# Nanobody replacements against a deazaflavin-dependent oxidoreductase

The target was a nitroreductase family deazaflavin-dependent oxidoreductase.

Target sequence: MAFADFEQALSNANQVDLTTVGRVSGEENSRPVWFVQEGETVYLLPVGGSDSQWYKNIVKTPDIRLGARGGEYSARGTPVTDRAKVDEIVDRFRSKYGHRDVEAYYPKRDVAVEVPPPA

Starting nanobody, numbered sequentially: QVQLVESGGGLVQAGGSLRLSCAASGSTSSIDMMGWYRQAPGKERELVAAIISLEDFTYYADSVKGRFTISRDNAKNTVYLQMNSLKPEDTAVYYCAAMDRLLARLYWGQGTQVTVSS

Predicted structure:
Amino acid sequence: MAFADFEQALSNANQVDLTTVGRVSGEENSRPVWFVQEGETVYLLPVGGSDSQWYKNIVKTPDIRLGARGGEYSARGTPVTDRAKVDEIVDRFRSKYGHRDVEAYYPKRDVAVEVPPPA
Amino acid sequence: QVQLVESGGGLVQAGGSLRLSCAASGSTSSIDMMGWYRQAPGKERELVAAIISLEDFTYYADSVKGRFTISRDNAKNTVYLQMNSLKPEDTAVYYCAAMDRLLARLYWGQGTQVTVSS
């Protein structure tokens, strides 16, 4: 799907379907994940932080797909490891999902993934 | 709606063991995280252990690693906390928690008291 349709599909959504390539198997893996938007940029948080399997998959293979109502959007995920930037992203998750829910769902909050709009 | 029912709390001497259970019922199809929090008098509620099934991820607080084991029976929508080598510092009300990832909603049980005497 085109980026504009994808952005519209996310506007009232709580989750998106993330597809990554397994770093060992080479096979695709899909799971629902929470997300936030900052302008046209999407951010994802791995539940287990840097220990999360899909985060490690993205570090090796940044080509991903994000599934939303109406189709899929092909993108690239960029690891975010800067402490200050990760903290800003986590604060956006707290604003969207609530402080207690973020604390409960993300016990390790050391990294994030940035999904920029098309260049 | 999700209802959580805890059981298994009680009084035990230091060095002893307890096994907590929490059964989830209701609209549970989107529940992916189940876990245990505890709150001691005068302290904030803290996460003790959790299973996040979609991530195949298990978390333990540092204070309980090696002593507590969390497990989940998916067929029964039940989470267990095996607590071994209990210490007086483990004395708290233990709350079951479950997260509905689709609704972005955290559910709580009523709590069960664990008291560890020296």

All structures and changes in binding were computed, not measured.

## 1. R101L and L102A

In the binder's CDR3, R101 lay against target P32, and L102 against target Q15. Replacing both made the binder stickier in the prediction, and this became the working design.

L101 kept P32 and a backbone hydrogen bond to target W34, and added packing against target W34 and Y105, a nonpolar patch that probably suited leucine. A102 gained a backbone hydrogen bond to target Q15, and binder D32 a salt bridge to target R31.

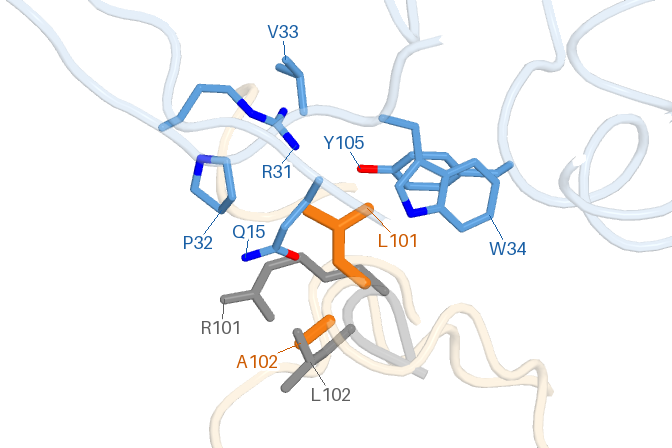
R101L and L102A, with old side chains gray, new ones orange, and target residues including Q15, P32, W34 and Y105 blue. These views use one predicted model apiece and draw its polar contacts as dashes; the discussion ignores those that don't recur across predictions.

## 2. E55P and L106I

In CDR2, E55 formed a salt bridge with target R31 and hydrogen bonds with target S52 and W54. In CDR3, L106 touched target D101 and A104. Compared with the working design, this variant lost predicted affinity.

P55 instead met target N29 and Q53, while I106 kept only D101. Losing the glutamate's polar bonds may have contributed.

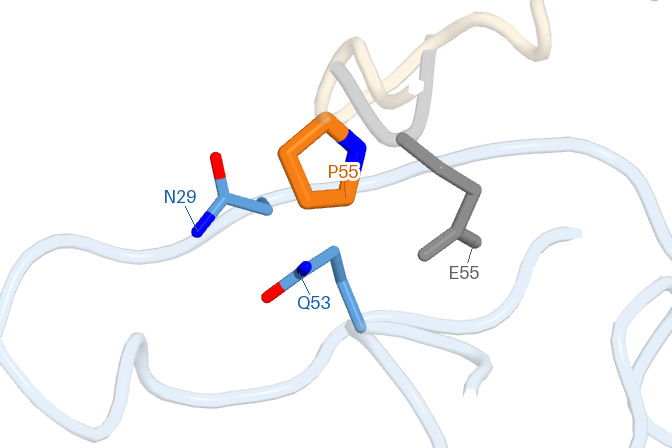
E55P near target N29 and Q53, with the old binder overlaid on the new pose.

## 3. E55N and L106Y

Asparagine removed the charge facing target R31, and tyrosine enlarged the side chain beside target D101 and A104. Predicted binding strength shrank sharply. No reliable complex emerged, leaving the cause unresolved.

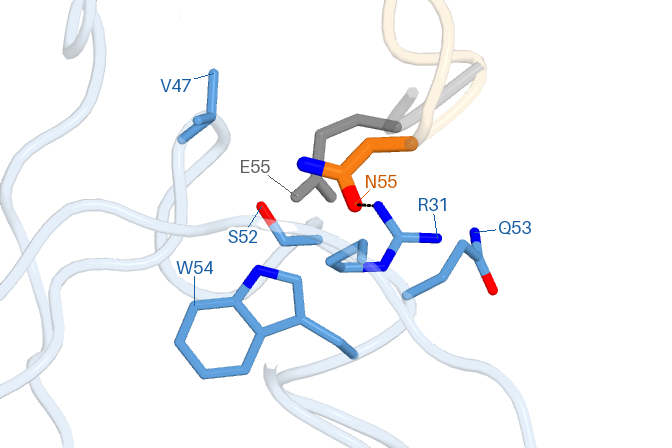
E55N with target R31, V47, S52 and W54.

## 4. E55V and A104V

Valines replaced binder E55, the partner of target R31, and binder A104, which sat against target N14, W34 and Y97. The binder was expected to bind far worse. It could not be placed confidently, though lost charge and crowding were both plausible causes.

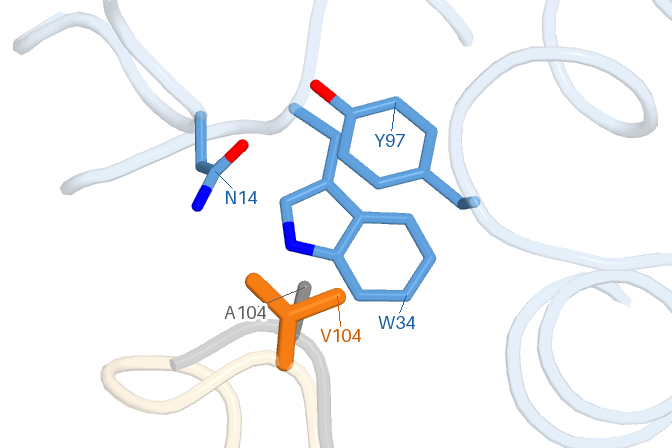
Binder A104V with target N14, W34 and Y97.

## 5. A104Y

Tyrosine replaced the same CDR3 alanine beside target N14, W34 and Y97. The modelled binder gripped less firmly than the working design.

Y104 kept those neighbors, but binder A102 lost its backbone hydrogen bonds to target N14 and Q15, and binder L54 left target P32. The large ring probably displaced the loop.

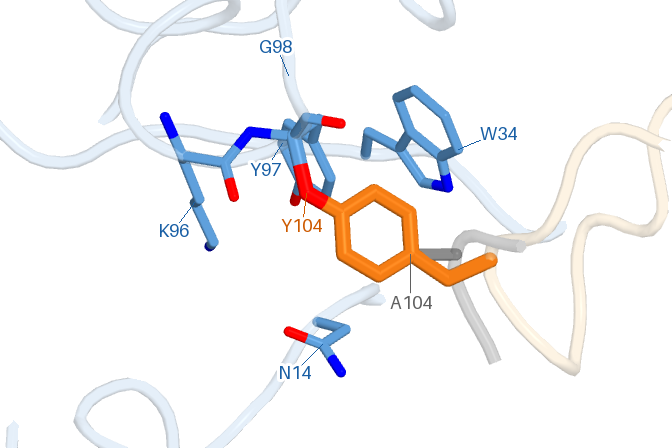
Binder A104Y among target N14, W34, K96 and Y97.

## 6. I52H and L103Q

In CDR2, I52 rested on target V47, while L103 in CDR3 only grazed target N14. The pair improved predicted binding and was carried forward.

H52 kept V47 and reached target Y105, whereas Q103 remained peripheral. The histidine ring's added contact was a plausible reason, although neither replacement was tried alone.

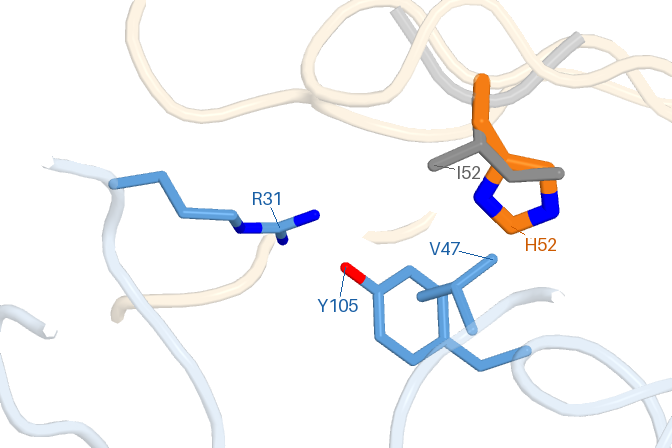
I52H with target R31, V47 and Y105.

## 7. F57V and L106S

F57 in CDR2 covered target V47, G48 and P107, and binder L106 touched target D101. The replacements rendered the modelled binder stickier and joined the working design.

V57 touched only G48, while S106 formed a hydrogen bond to D101. A hydroxyl likely suited that carboxylate better than leucine had, though the valine may also have helped.

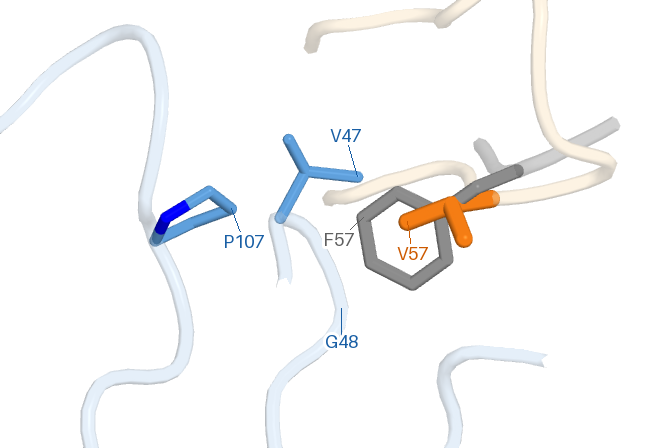
F57V with target V47, G48 and P107.

## 8. M33R and L54S

M33 in CDR1 lay against the target's helical A104 and Y105, and L54 in CDR2 against target R31 and P32. Relative to the working design, computed affinity fell steeply.

No dependable binding arrangement was found. Putting charged or polar groups into these packed positions may have been costly.

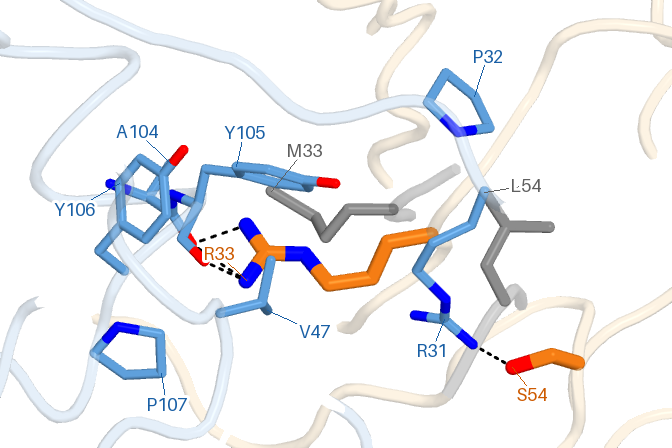
M33R and L54S with target R31, P32, A104 and Y105.

## 9. L54N and L101G

Both binder leucines touched target P32, with L54 also meeting target R31, and L101 target W34 and Y105. Predicted binding strength dropped greatly.

N54 only brushed R31. G101 made backbone hydrogen bonds to target Q15 and W34 but had no side chain to pack. Lost hydrophobic contact was the likely cost, along with binder D32's broken salt bridge.

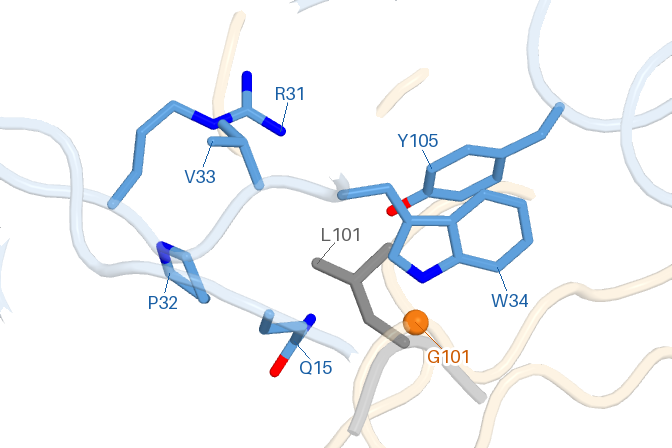
L101G with target Q15, P32, W34 and Y105.

## 10. L101R

Arginine returned in place of the leucine contacting target P32, W34 and Y105. With it, the binder was predicted to bind much worse.

R101 hydrogen-bonded to target Q15 but lost Y105, and binder D32 lost its salt bridge to target R31. This lone reversal suggested that leucine had contributed to the gain in design 1.

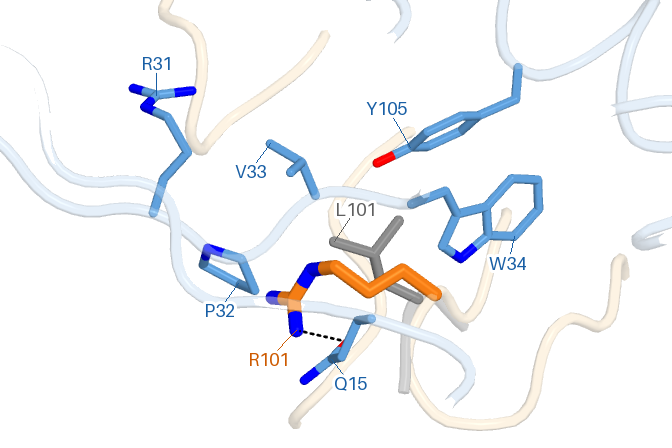
L101R with target Q15, R31, W34 and Y105.

## 11. Y59I

Y59 in CDR2 leaned on target P107. Isoleucine yielded a binder expected to grip about as firmly, and the working design kept tyrosine.

I59 still touched P107, suggesting that this contact needed no aromatic ring. New hydrogen bonds from binder Y37 and E55 to the target backbone may have offset the loss of binder D32's salt bridge.

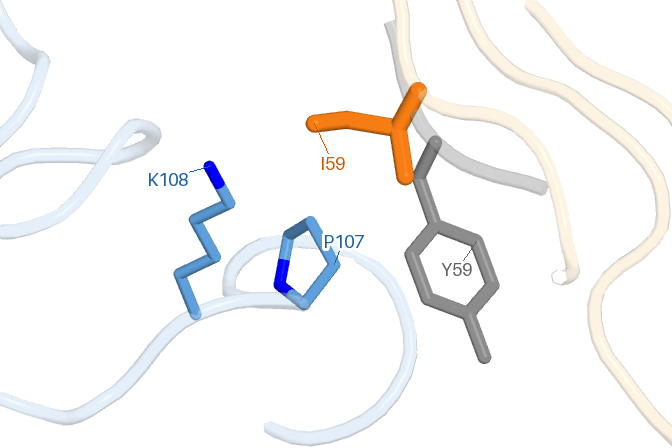
Y59I with target P107 and K108.

## 12. M33L and H52L

Binder M33 touched target A104 and Y105, and binder H52 touched target V47 and Y105. The two leucines greatly weakened predicted binding.

L33 lost A104 and L52 lost Y105. Reduced coverage of this target helix was a possible cause, implying that shape mattered beyond hydrophobicity.

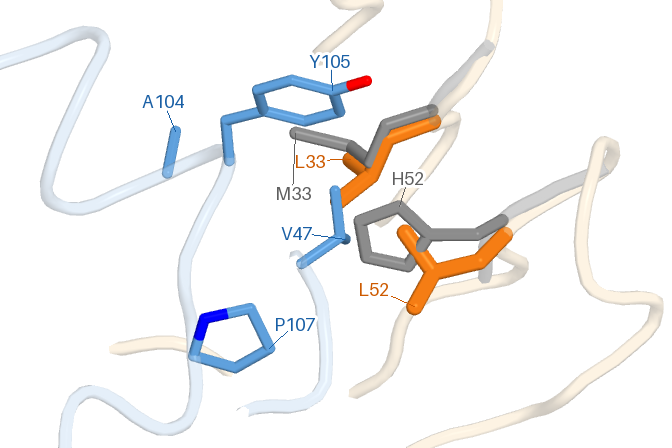
H52L and M33L with target V47, A104, Y105 and P107.

## 13. D32E and L101I

D32 in CDR1 bonded to target R31 and Y105, while binder L101 lay against target P32, W34 and Y105. These conservative replacements left the binder far less sticky in the prediction.

Both new residues kept those partners, so the contacts did not readily explain the result. The longer acid or isoleucine's earlier branch may have fitted poorly.

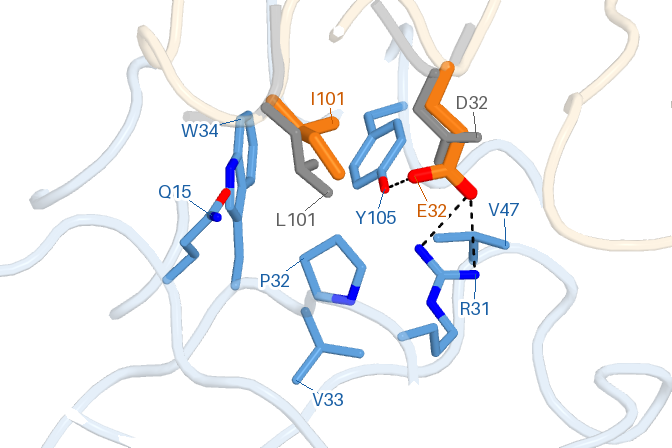
L101I and D32E with target R31, P32, W34 and Y105.

## 14. H52N and L101G

Both replacements shortened binder side chains that touched target Y105. Against the working design, the variant showed a large loss of predicted affinity.

The model gave no trustworthy placement. As in design 9, glycine may have left a hydrophobic gap, but it again came with a second replacement.

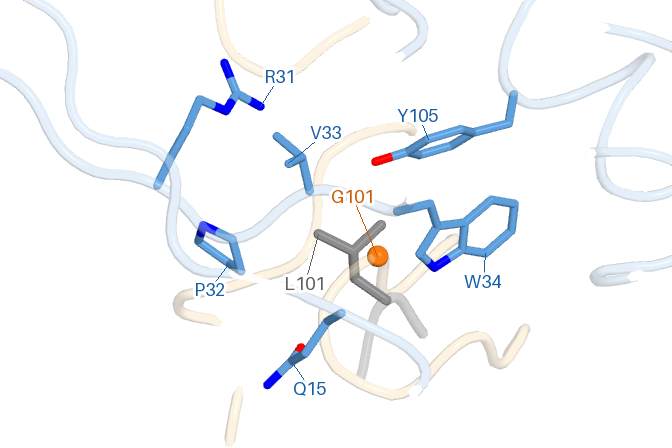
L101G with target R31, P32, W34 and Y105.

## 15. M33R and L101F

Arginine replaced the methionine beside target A104 and Y105, and phenylalanine the leucine beside target P32, W34 and Y105. Computed binding strength shrank markedly. The complex was too uncertain to show whether charge, bulk or both were responsible.

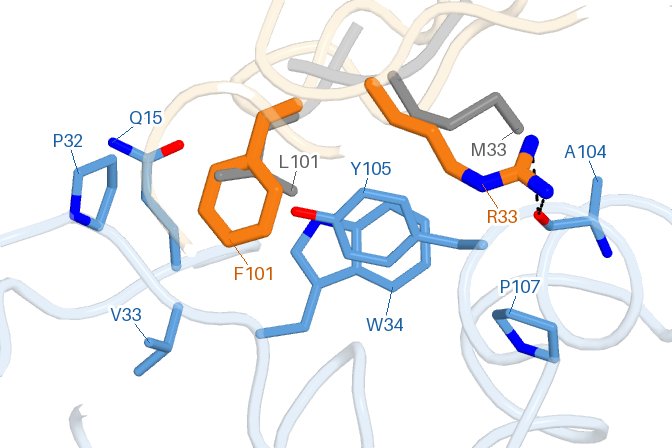
L101F and M33R with target P32, W34, A104 and Y105.

## 16. L101F

This design changed only the leucine facing target P32, W34 and Y105. The binder was expected to bind far worse.

F101 added contacts with target Q15 and V33, yet binder D32, L54 and E55 lost their salt bridges or packing with target R31. The larger ring probably disturbed that neighboring network.

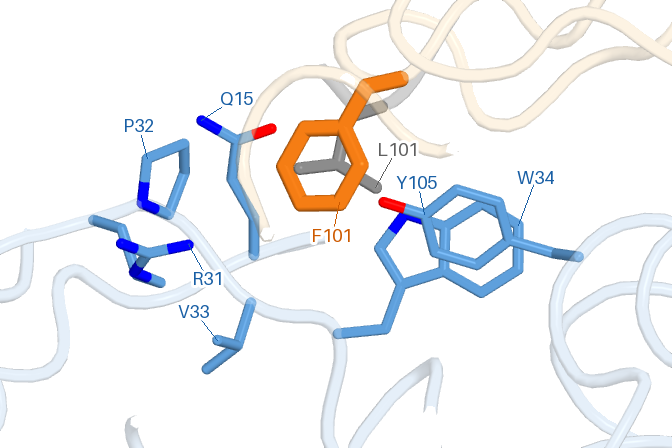
L101F with target Q15, R31, P32, V33 and W34.

## 17. M99W

M99 in CDR3 nestled among target W34, D101 and Y105. Tryptophan gave a much looser predicted grip than the working design had.

W99 touched target A104 and Y105, and the binder's framework W108 left target R100. The rigid indole probably could not fit where flexible methionine had.

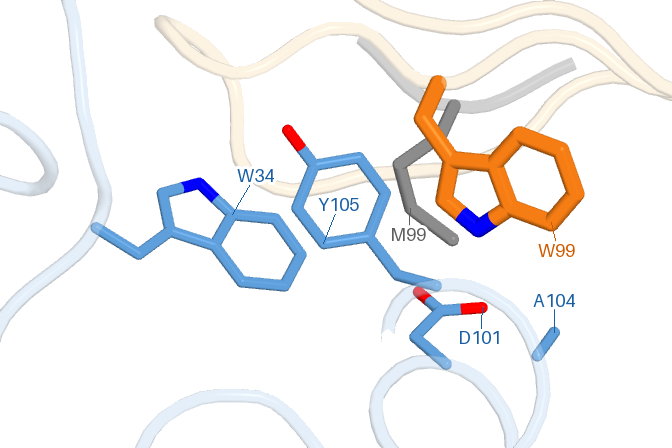
M99W with target W34, D101, A104 and Y105.

## 18. M33F

Phenylalanine replaced the methionine against target A104 and Y105. It improved predicted binding and was kept.

F33 retained both partners, perhaps filling the space better. In the binder's framework, Y37 gained contact with target R100, and R45 no longer sat near that like charge. Binder M99 and A104 both lost contact with target W34.

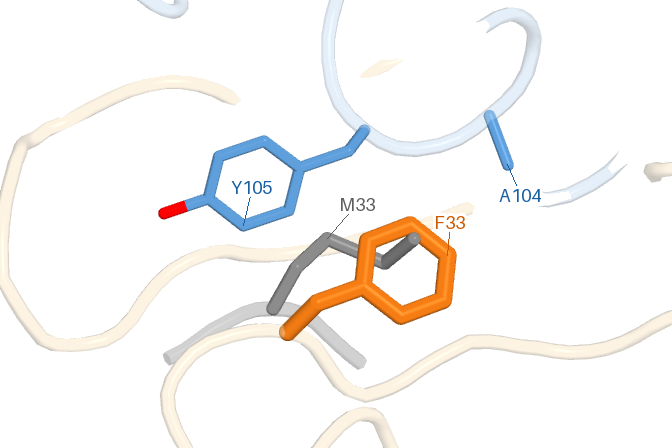
M33F with target A104 and Y105.

## The final design

Design 18 was the best overall, with predicted binding far better than the start. It carried M33F, I52H, F57V, R101L, L102A, L103Q and L106S, and its interface was modelled confidently.

Final sequence: QVQLVESGGGLVQAGGSLRLSCAASGSTSSIDFMGWYRQAPGKERELVAAIHSLEDVTYYADSVKGRFTISRDNAKNTVYLQMNSLKPEDTAVYYCAAMDLAQARSYWGQGTQVTVSS

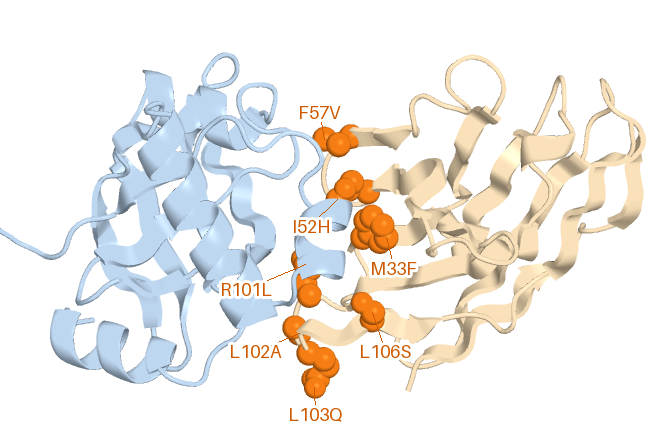
The final complex, with the target pale blue, the binder pale orange and changed side chains as orange spheres.

## What this target wanted

The predictions favored closely fitted side chains around target P32, W34 and Y105. Binder position 101 did best with leucine, and arginine or phenylalanine alone was very costly. Position 33 preferred phenylalanine to methionine, 99 methionine to tryptophan, and 104 alanine to tyrosine. Position 59 accepted tyrosine or isoleucine.

Less certainly, because the evidence came from paired replacements, they favored acidic binder D32 and E55 and nonpolar L54 around target R31, histidine at 52 beside target Y105, and serine at 106 facing target D101.

The predictions argued against removing those acids, stripping packing from binder positions 54 and 101, or adding aromatic bulk at CDR3 positions 99, 101 and 104, even when the larger residue touched more of the target.